# Substitutions at the interface of a nanobody with a Duganella DUF4019 protein

The target was a DUF4019 domain-containing protein from Duganella.

Target sequence: MKKLIPFALAALLASGSAVAQGAKEVSDARAATENFMKLMDAEEYSAAWNASADSVRKETSKMAWNLLSSAVHLPLGAARGHSYKSASVKPGTITFEYVGDYENSHNVQESITTVREKDGMWRVSGYGIHADSKPATP

Starting nanobody, numbered sequentially along the chain: QGQLVESGGGLVQPGGSLRLSCADAGDTSYTLTTAWYRQAPGKERELVARIVLRTFPEYADFVKGRFTISRDNAKSTLYLQMNSLKPEDTAMYYCARTNAIVGDFYYWGQGTRVTVSA

The two are predicted to dock like this:
């Protein structure tokens, strides 16, 4: 009877450890995401590409990245801020949703995916800006 | 979201040609990239070619000038002209669309099968 108490304590410690690990991973991934958005807001597109995951650099050339980033961000104008909405957590992959506010466009939906790479660092592996299916009329 | 519908696949002899088409009913002014991907049996899906910003084509290294991607922007239709086909080109070919700059935000068609054999 008395030997069962150590088992229950071990289960609680394992659960607590897993929760703390998950919270740290989300925090680290969010920091990477927000650093990435700062680079994009500053129009430092090549620096954002350099800081991205290996999958991004293999999938998209630096030239195509600069072209796409400019084409998307130029009409938006200067960034005013990004409001955190949610995180979707999977093993080794965390997707964040933000609402961006820009000089020329408000309520811009922003989806940023991060992956944990082999060096333990979280890096952006996906970036999309989504307009509403029914844009606001001026 | 709208559908992507591929057509033009089939059986062809080595050295032959096929022209794939993809009608994209969900195309909008927010579409950044349209692409052809392929998946051979037992392999991962791989990029074949894409058109960035409706006009700028990029090709996978294995294409080596054999395929030409093009787009009729008025009809929201993507094409892949495939020439000098080889048995290793045998795969399911998928049309994809995204308004993401990078990552897995693509919308996909059902695919069209290409078989290259004697």
């Amino acid at each position: 009877m008395k030997k069962l108490i150590p088992f229950a304590l071990a289960a609680l410690l394992a659960s607590g450890s897993a929760v703390a690990q998950g919270a740290k991973e989300v925090s680290d991934a969010r920091a990477a995401t927000e650093n990435f958005m700062k680079l994009m807001d500053a129009e430092e597109y090549s620096a954002a590409w350099n800081a991205s995951a290996d999958s991004v650099r293999k999938e998209t050339s630096k030239m195509a990245w600069n072209l796409l980033s400019s084409a998307v961000h130029l009409p938006l104008g200067a960034a005013r801020g990004h409001s955190y909405k949610s995180a979707s957590v999977k093993p080794g992959t965390i997707t964040f949703e933000y609402v961006g506010d820009y000089e020329n466009s408000h309520n811009v939906q922003e989806s940023i995916t991060t992956v944990r790479e082999k060096d333990g660092m979280w890096r952006v592996s996906g970036y999309g800006i989504h307009a509403d299916s029914k844009p606001a009329t001026p | 979201q709208g559908q992507l519908v591929e057509s033009g696949g089939g059986l062809v002899q080595p050295g032959g040609s096929l022209r794939l088409s993809c009608a994209d009913a969900g195309d909008t002014s927010y579409t950044l990239t349209t692409a052809w991907y392929r998946q051979a049996p037992g392999k991962e899906r791989e990029l074949v070619a894409r058109i960035v910003l409706r006009t700028f084509p990029e090709y996978a290294d294995f294409v080596k000038g054999r395929f030409t991607i093009s787009r009729d922007n008025a009809k929201s239709t993507l094409y892949l002209q495939m020439n000098s086909l080889k048995p290793e080109d045998t795969a399911m070919y998928y049309c994809a669309r995204t308004n993401a700059i990078v990552g897995d935000f693509y919308y996909w068609g059902q695919g069209t099968r290409v078989t290259v054999s004697a």

All structures and outcomes described here were computed predictions of the binding interface, and none was measured.

## CDR3 and the target strand around Tyr127

The first mutant carried F105Y in CDR3, and the modelled interface improved greatly. Phe105 had rested against Ser111, Gly126, Tyr127 and Gly128 on the target's strands. Tyr105 stayed against Gly126 and Tyr127 and added a hydrogen bond to target Thr113, which suggested that a polar tip suited this surface of small and hydroxyl-bearing residues. Elsewhere, binder Arg50 gained a hydrogen bond to target Thr60, and binder Phe56 met target Leu67. The mutant became the parent, the design on which further substitutions were made.

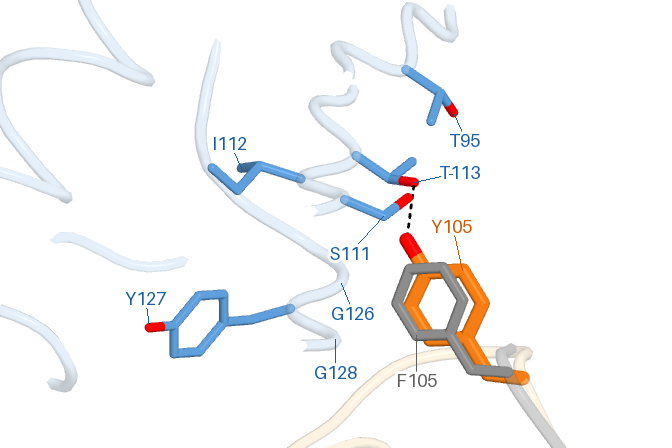
F105Y beside target Ser111, Thr113 and Gly126 to Gly128, with the old side chain in gray, the new one in orange and target residues in blue. These views use one predicted model apiece and draw its polar contacts as dashes; only those that persist from model to model count as bonds in the text.

With V102A, also in CDR3, predicted affinity was higher. Val102 had touched target Val56, Trp65, Gly126 and Tyr127. Alanine kept the packing against Val56 and Trp65 as well as the main-chain hydrogen bond with Tyr127, although binder Arg50 lost its bond to Thr60. A methyl group may have fitted more easily than a branched side chain where the two backbones approached each other. V102A was carried forward.

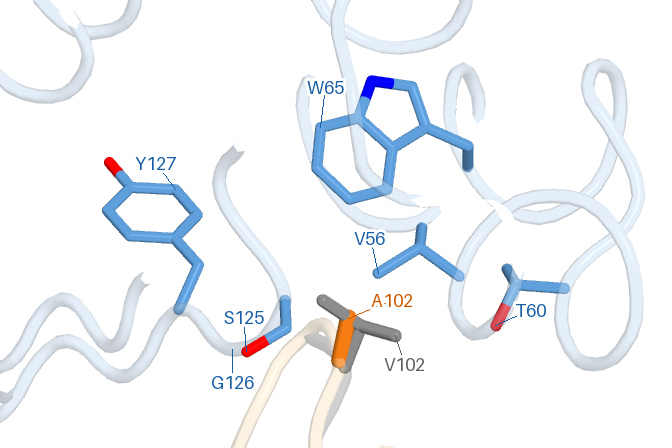
V102A among target Val56, Trp65, Gly126 and Tyr127.

## The binder loops against the target helices and their surroundings

The CDR1 substitution L32I came out far behind the parent in the prediction. Leu32 had lain against both Leu68 and Val72 of a target helix, whereas isoleucine reached only Val72. The nanobody shifted, gaining some contacts through Tyr30 and Tyr105 but losing the hydrogen bonds from its Tyr37 and Glu58 to target Glu59 and Ser61. Since the two isomers are similarly hydrophobic, the position of the branch probably mattered. Leu32 was retained.

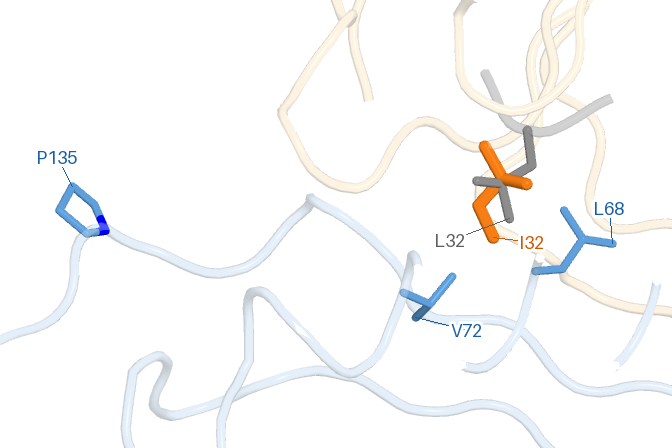
L32I with target Leu68, Val72 and Pro135.

When A102L was introduced in CDR3, the modelled interface deteriorated sharply. Leucine preserved the main-chain bond to target Tyr127 and the contacts with Val56 and Trp65, and it also reached Thr60 and Ser125. The added contacts brought no benefit. Together with the advantage of alanine over valine, this pointed to a confined site that accommodated a small side chain best, and the parent kept Ala102.

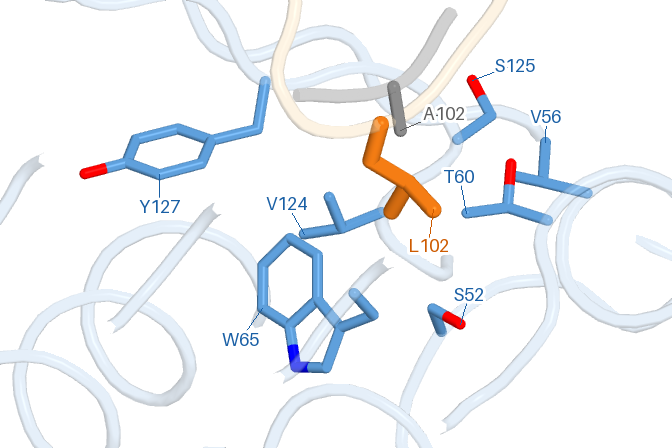
A102L among target Val56, Thr60, Trp65, Ser125 and Tyr127.

Predicted affinity was much lower for F56G in CDR2. The parent's Phe56 had leaned on Leu67 in the target helix, but the glycine mutant could not be placed reliably on the target. Glycine removes a hydrophobic ring and also loosens the backbone, and either effect could have been responsible. The substitution was dropped.

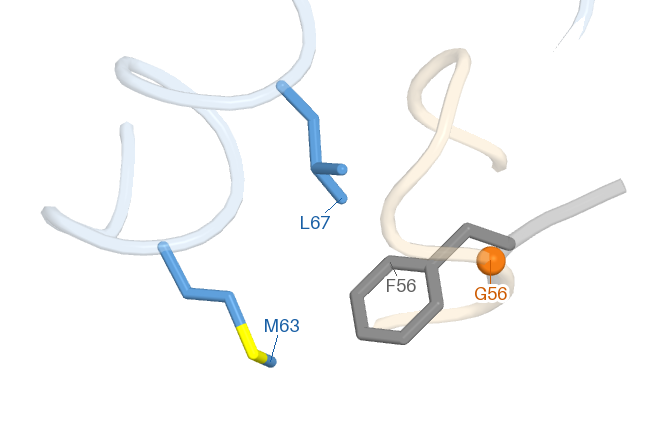
F56G laid onto the parent's pose, beside target Met63 and Leu67.

T33Y, in CDR1, left the mutant far behind in the prediction. Thr33 had only grazed target Leu68, and tyrosine made fuller contact with it. However, the binding pose moved, and binder Tyr105 lost both its hydrogen bond to Thr113 and its packing against Gly126. The larger ring seemed to gain a local contact at the expense of the fit elsewhere, and Thr33 stayed.

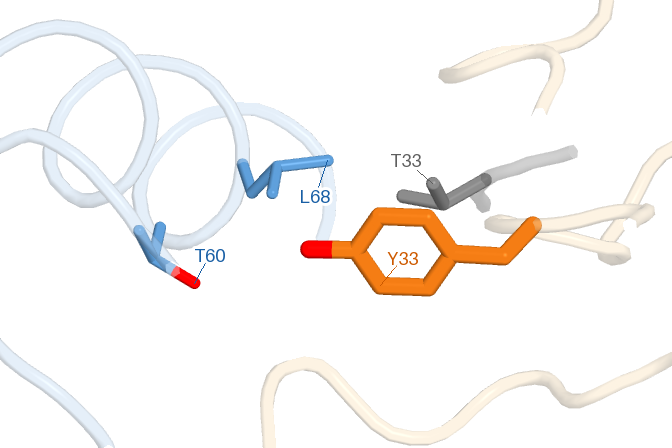
T33Y near target Thr60 and Leu68.

## CDR1, CDR2 and CDR3 between the helices and the C-terminal loop

The mutant bearing S29W in CDR1 had a much lower predicted affinity. Ser29 had made no consistent contact, while tryptophan lay against Ser133, Lys134 and Pro135 in the target's C-terminal loop. That largely polar stretch may have been a poor partner for a bulky aromatic group, but the contacts alone did not explain the loss. The parent was unchanged.

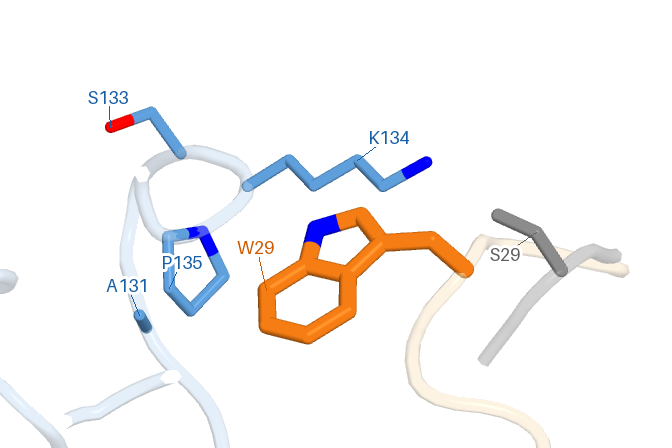
S29W alongside target Ser133, Lys134 and Pro135.

After I101L in CDR3, the modelled interface was about as good as before. Like isoleucine, leucine sat against target Trp65, Leu68, Val72 and Tyr127 and formed a main-chain hydrogen bond with Tyr127, and it additionally touched Ser69. Binder Arg50 and Glu58 gained hydrogen bonds, while Ala102 lost its contact with target Trp65 and Tyr105 lost those with Thr113 and Gly126. This hydrophobic site apparently accepted either isomer, in contrast to position 32. Ile101 remained in the parent.

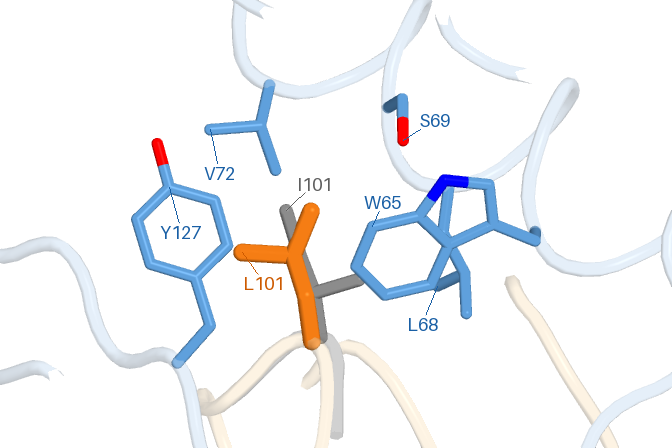
I101L among target Trp65, Leu68, Ser69, Val72 and Tyr127.

The CDR2 substitution L53Y caused a large deterioration of the modelled interface. Leu53 had covered Leu67, Leu68 and Ala71 on the target helix. Tyrosine gave up Leu68 and extended to Pro135 and Ala136, hydrogen bonding to their backbone, while binder Tyr30 and Val52 gained contacts with target Ala131 and Ala64, respectively. Close aliphatic packing on the helix was plausibly worth more than added bonds to a loop that may be mobile. Leu53 was kept.

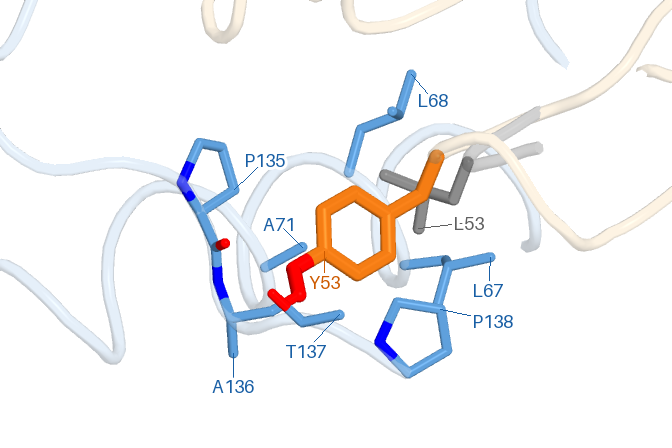
L53Y with target Leu67, Leu68, Ala71, Pro135 and Ala136.

A double mutant combining Y30N in CDR1 with A100G in CDR3 came out far behind in the prediction. Tyr30 had formed a hydrogen bond to the backbone of target Asp132, whereas asparagine merely brushed His130. Position 100 remained in marginal contact with target Tyr127 and Gly128. The lost bond or a more flexible CDR3 could each have contributed, and neither substitution was kept.

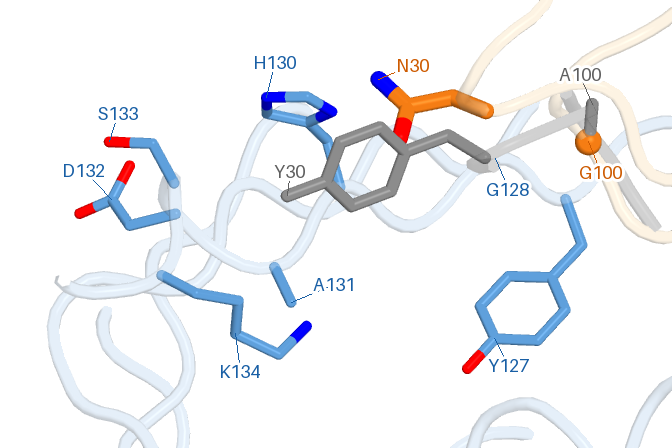
Y30N and A100G with target Tyr127, Gly128, His130 and Asp132.

The same positions were changed in Y30S with A100S, and predicted affinity was lower than the parent's. Ser30 made no lasting contact, and Ser100 only skirted target Tyr127 and Gly128, as alanine had. Binder Arg50 regained its bond to Thr60, while Tyr105 lost its packing against Gly126. Both double mutants lacked the bond from Tyr30 to Asp132, which was consistent with a role for the tyrosine, although neither tested it alone. The parent again stood.

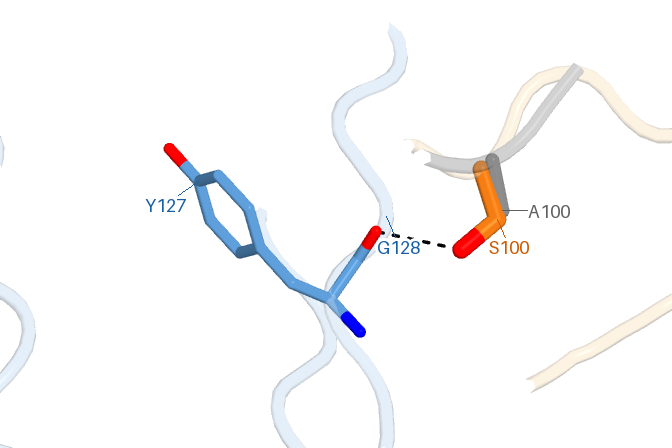
A100S next to target Tyr127 and Gly128.

Pairing A100M with I101Y in CDR3 made the modelled interface deteriorate severely. Ala100 had hardly engaged the target, but Ile101 had occupied the site formed by Trp65, Leu68, Val72 and Tyr127. No dependable binding arrangement emerged for the mutant. Tyrosine may have been too large or too polar for that site, though a contribution from methionine could not be excluded. Both substitutions were discarded.

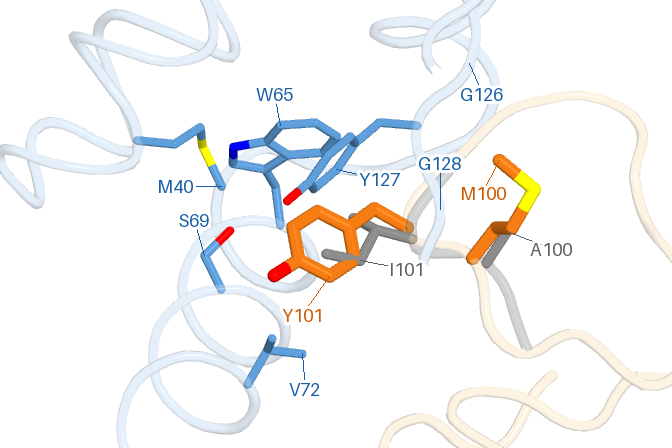
A100M and I101Y with target Trp65, Val72, Tyr127 and Gly128.

## CDR2 and the target segment from Glu59 to Leu68

V52Y and E58H, made together in CDR2, came out about level with the parent in the prediction. Tyr52 kept valine's contact with target Leu68 and added Ala64, while His58 lost the hydrogen bond that glutamate had made to Ser61. Binder Tyr30 and Phe56 gained contacts with the C-terminal loop, but Leu32 parted from target Leu68 and Tyr37 from Glu59. Gains and losses may have cancelled, and the pair was not carried forward.

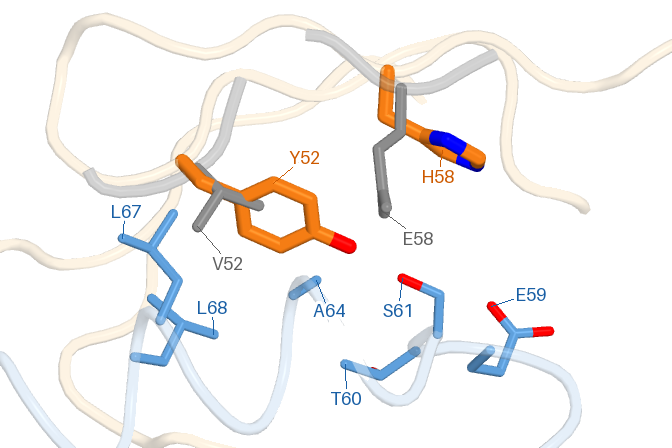
V52Y and E58H beside target Ser61, Ala64 and Leu68.

For F56K in CDR2 combined with A102V in CDR3, predicted affinity was far lower. In the parent, Phe56 had met target Leu67, and Ala102 had met target Val56 and Trp65. The mutant's placement was too uncertain for contacts to be assigned. Valine at 102 had already proved less favorable than alanine but had still allowed a defined complex, so replacing the ring at 56 with a charged chain probably added to the damage. Neither change was retained.

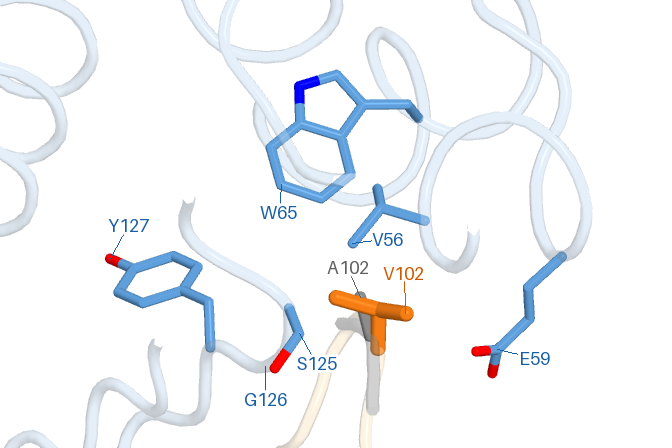
A102V among target Val56, Trp65, Gly126 and Tyr127.

## CDR3 side chains on the strands and the adjoining helix

Y105Q in CDR3 left predicted affinity essentially unchanged. Glutamine only brushed target Ser111, giving up tyrosine's hydrogen bond to Thr113 and its packing against Gly126 and Tyr127. That bond was therefore unlikely to be the whole reason for the earlier gain over phenylalanine. Tyrosine and glutamine both end in a polar group, which may have been what this position favored, but the contacts did not settle the matter. Tyr105 stayed in the parent.

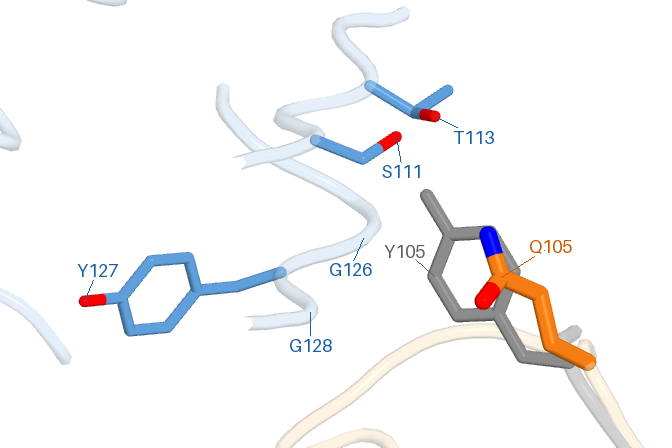
Y105Q with target Ser111, Thr113, Gly126 and Tyr127.

The single substitution I101W put the mutant far behind in the prediction. Whereas isoleucine had fitted between the target helix and Tyr127, the tryptophan mutant found no well-defined position on the target. With leucine tolerated and the tyrosine-containing mutant also disfavored, the simplest inference was that the site had room for a medium aliphatic chain but not for a large ring. Ile101 was retained.

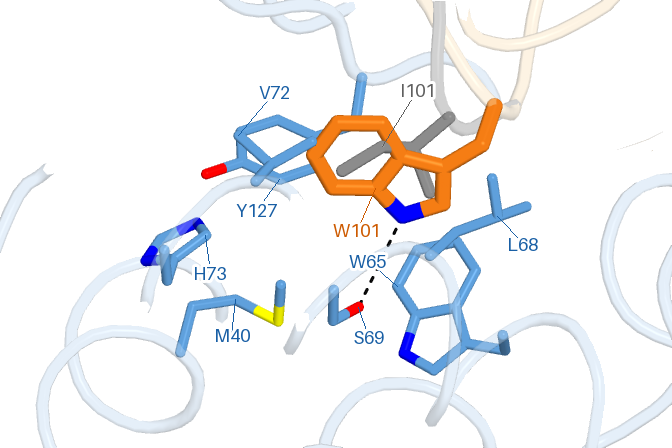
I101W among target Trp65, Leu68, Val72 and Tyr127.

## CDR2 around target Ser61 and Ala64

When R50H in CDR2 was combined with D104P in CDR3, the modelled interface improved. Arg50 had made only glancing contact with target Glu59, Thr60, Ser61 and Ala64, and histidine did so with just the first two. Asp104 had lacked a consistent partner, while proline lightly touched target Thr113 and Gly126. Elsewhere, binder Leu47 met Glu59, Phe56 met Ala64 and Glu58 bonded to the backbone of Ser61, although Ala102 lost its contact with Trp65. Proline may have steadied CDR3, or the shorter histidine may have let its neighbors settle closer, but the two effects were not separated. This mutant became the parent.

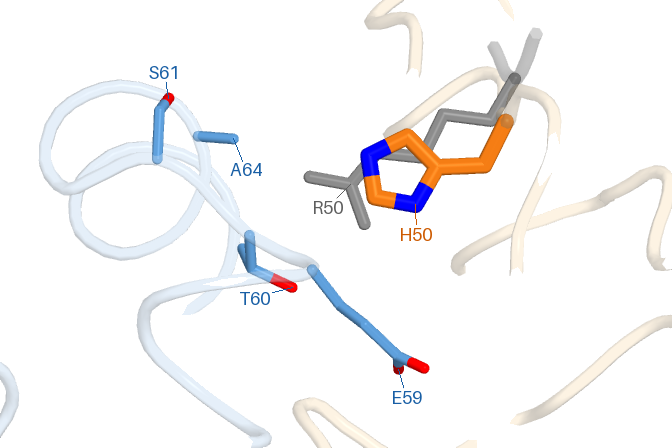
R50H near target Glu59, Thr60, Ser61 and Ala64.

The CDR2 mutant F56W was roughly even with this parent in the prediction. Phe56 had lain across target Met63, Ala64 and Leu67. Tryptophan kept Met63 and Leu67 but not Ala64, and binder Tyr37 gained packing against target Glu59. This helical surface appeared to accept either aromatic ring without rewarding the larger one, and Phe56 was kept.

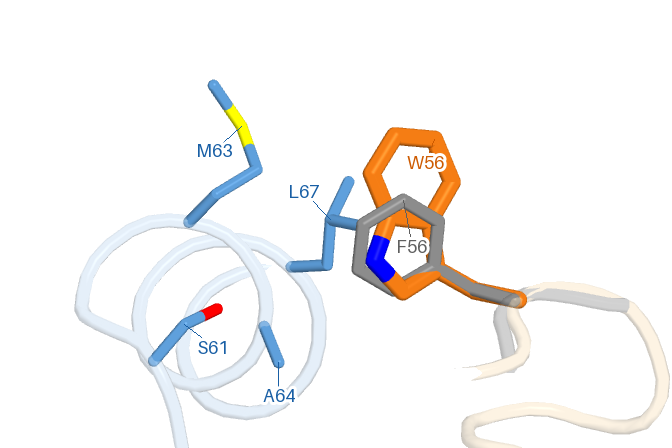
F56W against target Met63, Ala64 and Leu67.

## The interface favored by the predictions

The best design overall carried R50H, V102A, D104P and F105Y. It came out far ahead of the starting nanobody in the prediction, and its interface was modelled with confidence.

Final sequence: QGQLVESGGGLVQPGGSLRLSCADAGDTSYTLTTAWYRQAPGKERELVAHIVLRTFPEYADFVKGRFTISRDNAKSTLYLQMNSLKPEDTAMYYCARTNAIAGPYYYWGQGTRVTVSA

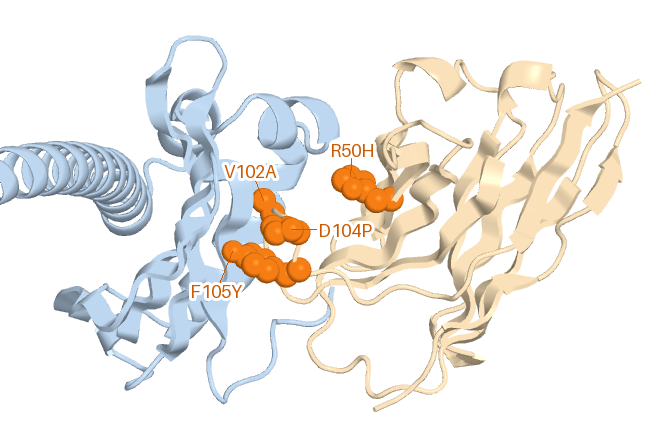
The whole final complex, with the target in pale blue, the binder in pale orange and the side chains that differ from the start as orange spheres.

The predictions favored a binder whose CDR3 backbone paired with target Tyr127 through positions 101 and 102. Position 101 suited isoleucine or leucine, set against target Trp65, Leu68 and Val72, while position 102 did best with a small alanine facing target Val56. At binder position 105, tyrosine was preferred to phenylalanine, and glutamine served about as well. His50 and Pro104 were favorable as a pair, despite little direct contact.

Along the target helix from Met63 to Val72, the predictions favored leucines at binder positions 32 and 53 and an aromatic ring at 56. Hydrogen bonds from binder Tyr30, Tyr37 and Glu58 to target Asp132, Glu59 and Ser61, respectively, bordered this hydrophobic center. Tyr30 appeared worth keeping, whereas one mutant lost the other two bonds without a net cost.

The changes to avoid were large aromatic residues at binder positions 29, 33, 53 and 101, side chains larger than alanine at 102, isoleucine at 32 and removal of the ring at 56. In these models, added bulk often created new contacts while lowering predicted affinity, so a side chain's fit to the helix and strand appeared to matter more than how much of the target it reached.